Side-chain variants of a nanobody designed against ribosomal protein uL22

The target was large ribosomal subunit protein uL22: MIQKNKNFATAKAKSIRVSPRKLNLVASFIRNMKVSEALVQLTFSPKRIAKIVKDCLQSAIANAENNLGLDIDRLIITKATVGKSVVMKRIMPRAKGRATRINKFFSNLYITVTEKEDN

The starting nanobody, numbered sequentially rather than by an antibody scheme, was: EVQLVESGGGLVQPGGSLTLSCAASGSDFSSMDLAWYRQAPGKKRELVAGILSTGVAAYMDSVKGRFTISRDNAKNSVYLQMNSLRAEDTAVYYCTAVENFPELGERDIYWGQGTLVTVSS

The predicted pose of the binder on its target:
């Protein structure tokens, strides 16, 4: 049974091996785009993580279409947010007797697509 | 190896029309995502229109309603129909193709050499 009170759908991608800052550059870029524009932009993006963002967006679109019956042609990306998941802290031995702290960031991505009506 | 050859550029008056063509040789064209980019002098290269292997197409705002991207998988070609051309459409137009290898987690990106479109009164 389709719920007609909802006009949005969400998807998340967890434990993405990328810093939150780098992921947010892509997430902020697609925010407020129509989903068709975002899909094309992500497909042709030279950024390595664009495929991960595209896959998450496609999941949100599928949730909107299949679970809620929303019109894909009216979907806008209304939320694209990044959360820090896990930071793995490592100490890497370096030449000359020094040690360097390194952080391995994992991030979460949350995408919401919303059906918009013409006003 | 995929090679892309653009054609159809030229000099046209404002309000005129041109059709750009891009012929691909090499791999499986039907699985590729295709796009046209343009670069005007002194400006960044920008995505003009794209068409995915699924048929989903999108356009930059300034060309919506004037430009149409299409593909012909039988002829291994992608087209950009440009109508109602304006001086600001003057640029070198580039054909782009993305070949995806999802089982390998890889993709290859191919660029054409470009074709010049000049819109001048």

All structures and outcomes here came from computational prediction, and none from an assay.

The first candidate carried Ala58Val in CDR2, where the alanine rested against the target's Glu37 and Val40. Predicted affinity was lower, and the starting design remained the baseline. The variant could not be placed reliably on the target, perhaps because a branched side chain needed more room than this helix allowed.

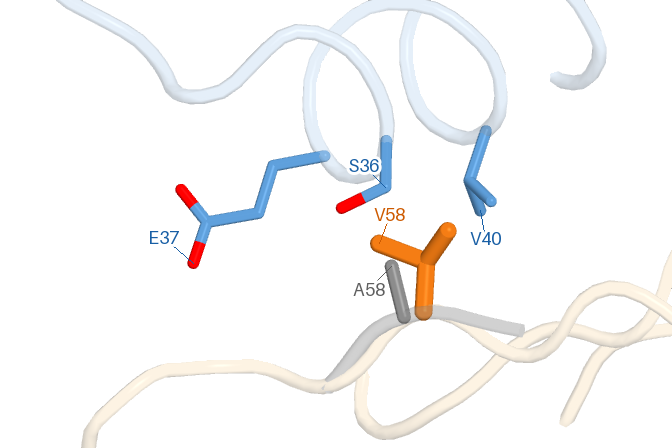
Ala58Val laid onto the earlier pose near target Ser36, Glu37 and Val40, with the old side chain gray, the new one orange and target residues blue. Throughout, dashed lines are the polar contacts of just the one model drawn; the text follows the consensus of the predictions, so the two can differ.

Leu52Phe changed a CDR2 leucine that lay against target Leu39, Val40 and Thr43. The result was a predicted loss, so leucine stayed. No dependable binding arrangement emerged. Both residues are hydrophobic, which suggests that the difficulty lay in the size or shape of the rigid ring.

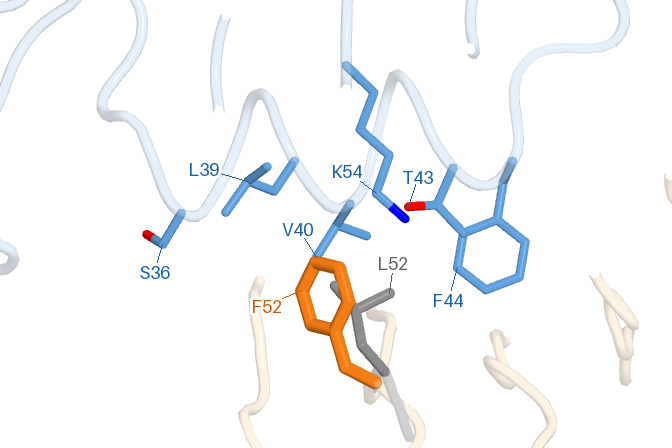
Leu52Phe laid onto the earlier pose near target Leu39, Val40, Thr43 and Phe44.

Ile109Gln replaced a CDR3 residue that had no consistent contact with the target. This mutation was predicted to stabilize the complex and entered the baseline. The glutamine only grazed target Phe44, too little to explain the gain, although a polar amide may suit the rim of an interface better than a hydrocarbon does.

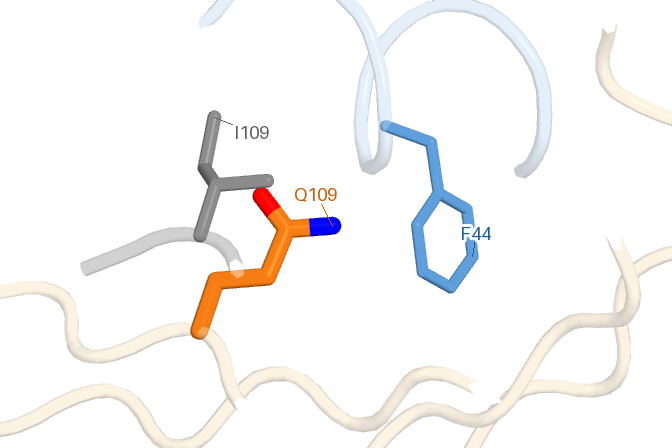
Ile109Gln with target Phe44.

Val98Phe altered a CDR3 valine that sat against target Phe44. Predicted affinity fell, and the candidate was set aside. The new ring still met Phe44, but the nanobody shifted. Its Leu47 and Leu52 gained contact with Phe44, while Leu52 left target Leu39 and Val40, and its Val56 left target Ser36. Making room for the ring apparently cost packing in CDR2.

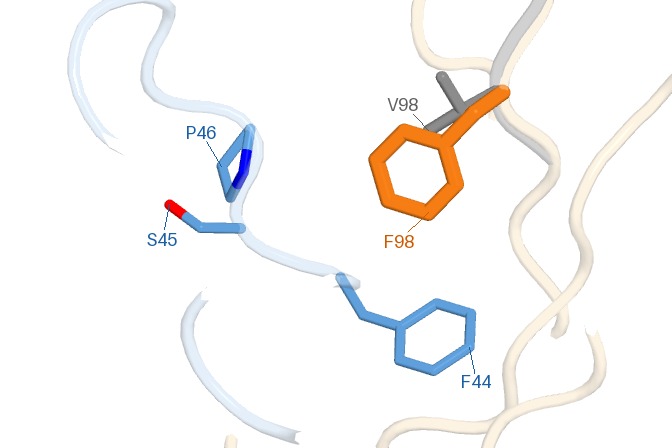
Val98Phe near target Phe44, Ser45 and Pro46, with the old binder laid onto the new pose.

In CDR1, Leu34Met exchanged a residue that merely brushed target Phe44. Predicted affinity was essentially unchanged, and the baseline kept leucine. Methionine made the same marginal contact, as might be expected of a similarly sized hydrophobic residue at a position little involved in the interface.

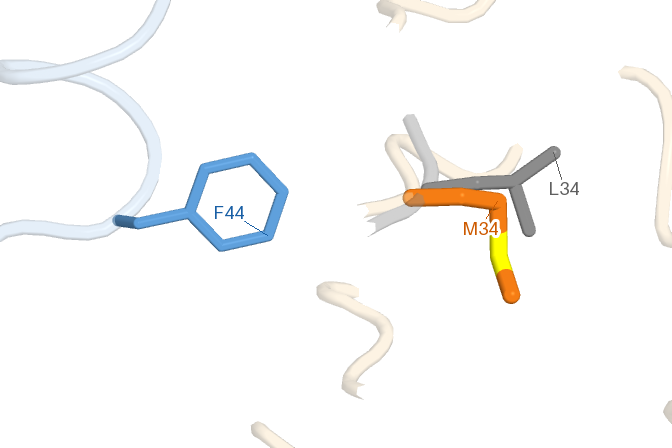
Leu34Met with target Phe44.

Ala58Val was next applied to the baseline containing Gln109, again replacing the alanine beside target Glu37 and Val40. The predicted loss was large, and alanine was retained. As before, the model found no trustworthy placement, consistent with crowding by valine's extra methyl groups.

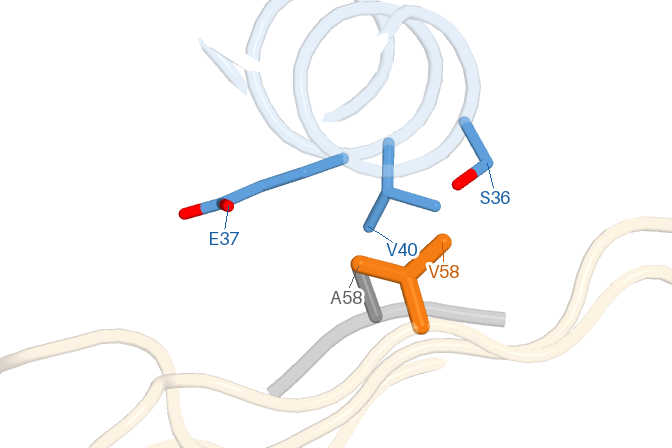
Ala58Val with target Ser36, Glu37 and Val40.

Gly50Met added a long side chain in CDR2, where glycine had made only glancing contact with target Val40. It was predicted to destabilize the complex severely and was dropped. The complex was too uncertain for new contacts to be assigned. Glycine's lack of a side chain may be what let the target helix approach, so a faint contact need not imply spare room.

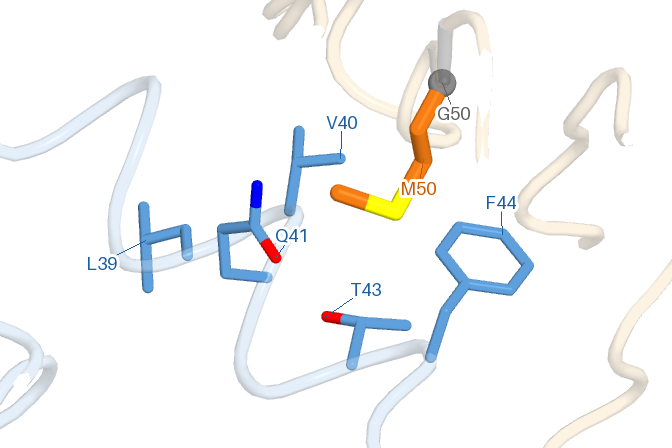
Gly50Met laid onto the earlier pose near target Val40, Thr43 and Phe44.

Ala57Thr changed a CDR2 alanine that lightly touched target Ser36 and Val40. Predicted affinity was higher, and Thr57 joined Gln109 in the baseline. Threonine touched the same residues just as lightly, so the contacts did not account for the gain. Its preference for extended backbone conformations might have steadied the neighboring Val56 and Ala58 of the nanobody.

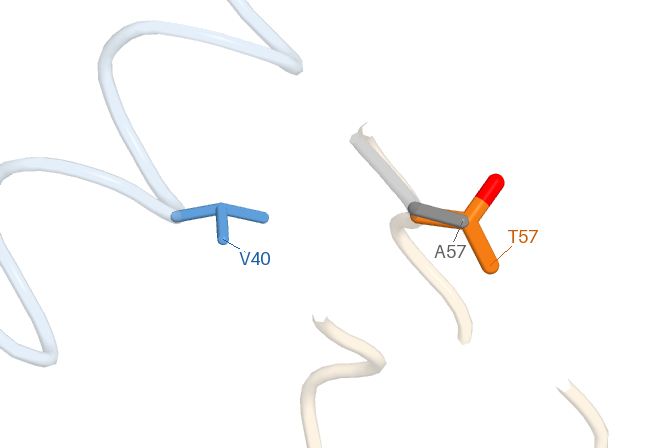
Ala57Thr with target Val40.

Ala58Gly removed the methyl group that lay against target Glu37 and Val40. Predicted affinity stayed about level, leaving the baseline as it was. Glycine just skimmed target Ser36, Glu37 and Val40. Taken with the valine results, this suggested that being small mattered more here than the packing the methyl group supplied.

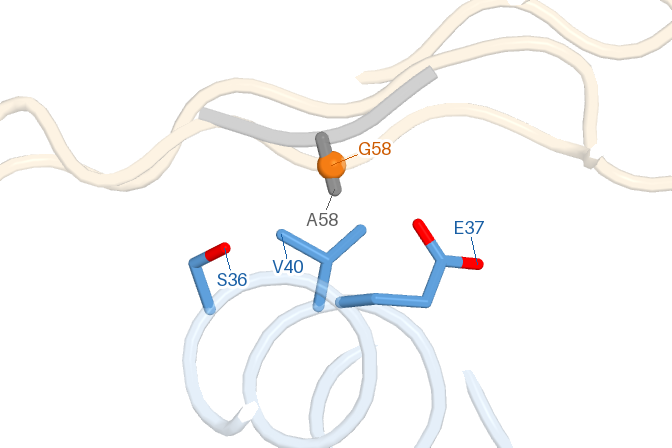
Ala58Gly with target Ser36, Glu37 and Val40.

Val98Tyr replaced the CDR3 valine next to target Phe44. A large predicted loss followed, and valine stayed. Tyrosine reached both Thr43 and Phe44 on the target, so wider contact did not mean a better modelled complex. Since phenylalanine had also fared poorly, aromatic bulk was the likely shared problem, possibly compounded here by the cost of partly burying a hydroxyl group.

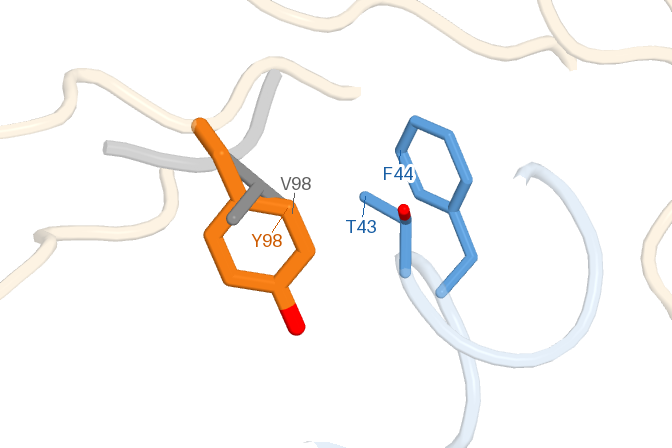
Val98Tyr with target Thr43 and Phe44.

Leu52Phe was then tried with Thr57 and Gln109 present, replacing the leucine that spanned target Leu39, Val40 and Thr43. Predicted affinity was far lower, and the mutation was discarded. Once more the nanobody had no convincing position on the target. A loss in both backgrounds pointed to a local mismatch between the ring and the helix surface.

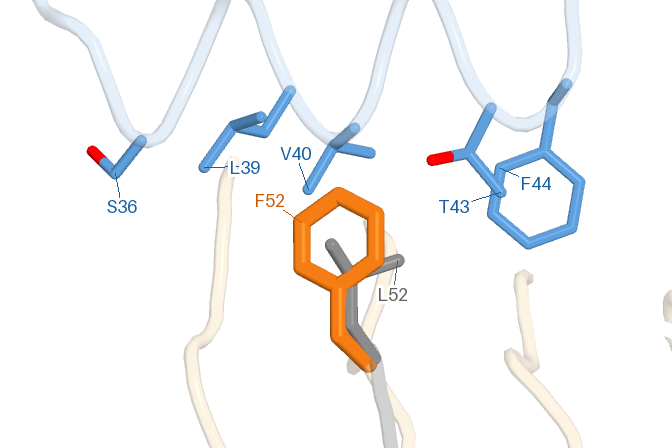
Leu52Phe laid onto the earlier pose near target Ser36, Leu39, Val40 and Thr43.

Asp108Arg reversed the charge of a CDR3 residue that made no persistent contact with the target. It gave a predicted gain and was carried forward with Thr57 and Gln109. Arginine found no regular partner either, leaving the result unexplained by contacts. A change in loop conformation or longer-range electrostatics was possible.

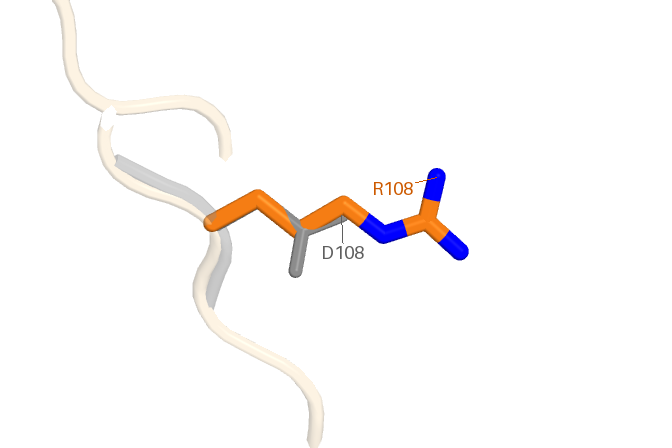
Asp108Arg, with no target residue near enough to be drawn.

Ala35Leu enlarged a CDR1 alanine that nestled against target Phe44. The mutation was predicted to destabilize the complex greatly and was not kept. No reliable pose was obtained. Leucine probably occupied space needed by the target's aromatic ring, which alanine could touch without obstructing.

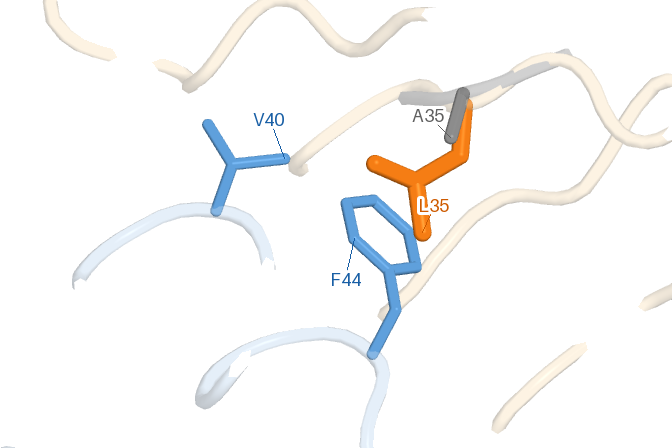
Ala35Leu laid onto the earlier pose near target Val40 and Phe44.

Leu52Lys put a charged side chain where leucine had covered target Leu39, Val40 and Thr43. Predicted affinity dropped sharply, and the baseline stood. In a shifted pose, lysine lay against target Thr43 and Phe44. The nanobody's Leu47 now met target Val40, and its Met60 met Glu37 and Val40. However, its Asp33 lost target Thr43, and its Ala35 and Tyr37 lost Phe44. Burying a charge on a largely nonpolar patch is costly, which may have driven the rearrangement. With the phenylalanine results, this implied that the site favored both leucine's shape and its hydrophobicity.

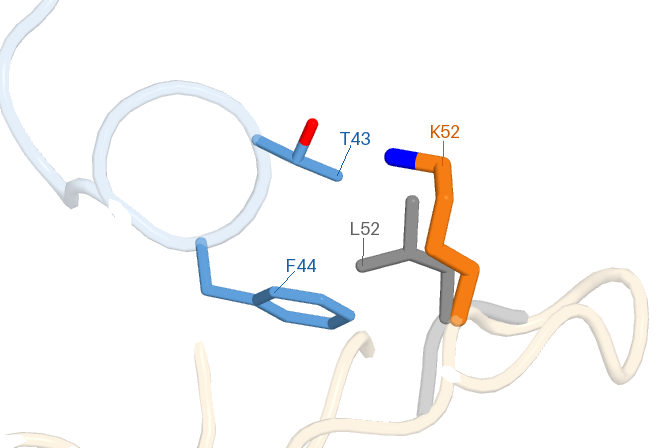
Leu52Lys near target Thr43 and Phe44, with the old binder laid onto the new pose.

Thr54Ser trimmed a methyl group from a CDR2 residue with no sustained target contact. There was no appreciable change in predicted affinity, so threonine remained. Serine likewise had no regular partner, and the methyl group presumably contributed little.

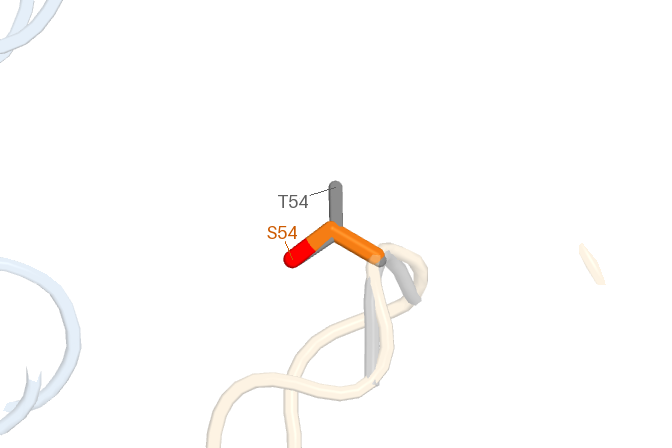
Thr54Ser, with no target residue near enough to be drawn.

Val56Lys replaced the CDR2 valine that leaned on target Ser36. The predicted loss was large, and the mutation was rejected. Lysine kept that contact and also reached target Leu39, so lost packing at this position was not the explanation. Bringing a charge near the hydrophobic leucine, or restraining a long flexible chain, may have outweighed the added contact.

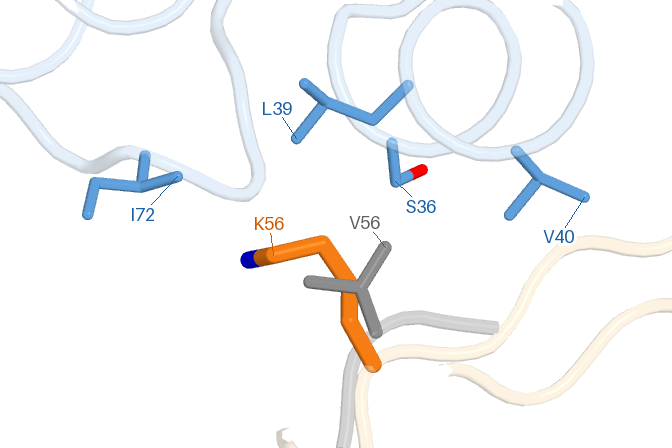
Val56Lys with target Ser36, Leu39, Val40 and Ile72.

The best design overall combined Ala57Thr, Asp108Arg and Ile109Gln. Its predicted affinity was far higher than that of the start, and its interface was modelled with moderate confidence.

Its sequence was: EVQLVESGGGLVQPGGSLTLSCAASGSDFSSMDLAWYRQAPGKKRELVAGILSTGVTAYMDSVKGRFTISRDNAKNSVYLQMNSLRAEDTAVYYCTAVENFPELGERRQYWGQGTLVTVSS

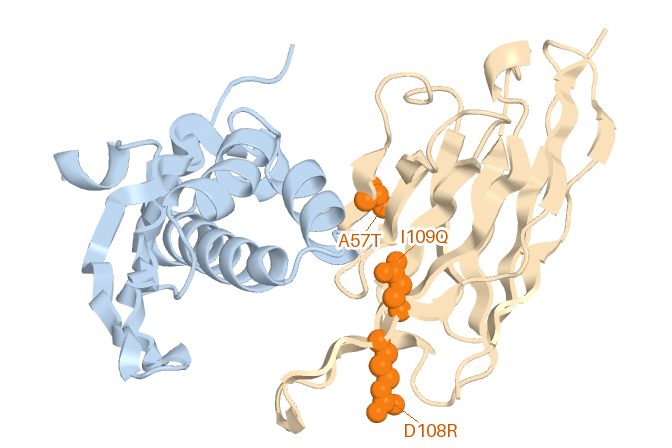
The whole final complex, with the target pale blue, the binder pale orange and the side chains of Thr57, Arg108 and Gln109 as orange spheres.

The predictions favored a binder that fitted closely around the target's helical stretch from Ser36 to Phe44. In the final model, target Phe44 was surrounded by the nanobody's Asp33, Ala35, Tyr37, Thr96 and Val98. The nanobody's Leu52 covered target Leu39, Val40 and Thr43, its Val56 met Ser36, its Ala58 met Glu37 and Val40, and its Leu47 met Gln41. Target Thr43 also touched the nanobody's Asp33 and accepted a backbone hydrogen bond from its Arg107.

Among the residues tried, the predictions preferred small ones where the helix came close: alanine at binder position 35, glycine at 50, and alanine or glycine at 58. They favored aliphatic side chains for the packing, with leucine at 52 and valine at 56 and 98. They disfavored added bulk at 35, 50 and 58, aromatic rings at 52 and 98, and lysine at 52 and 56. The predicted gains all came from positions with little or no direct contact, namely Thr57, Arg108 and Gln109, while the central packing residues were left as they were.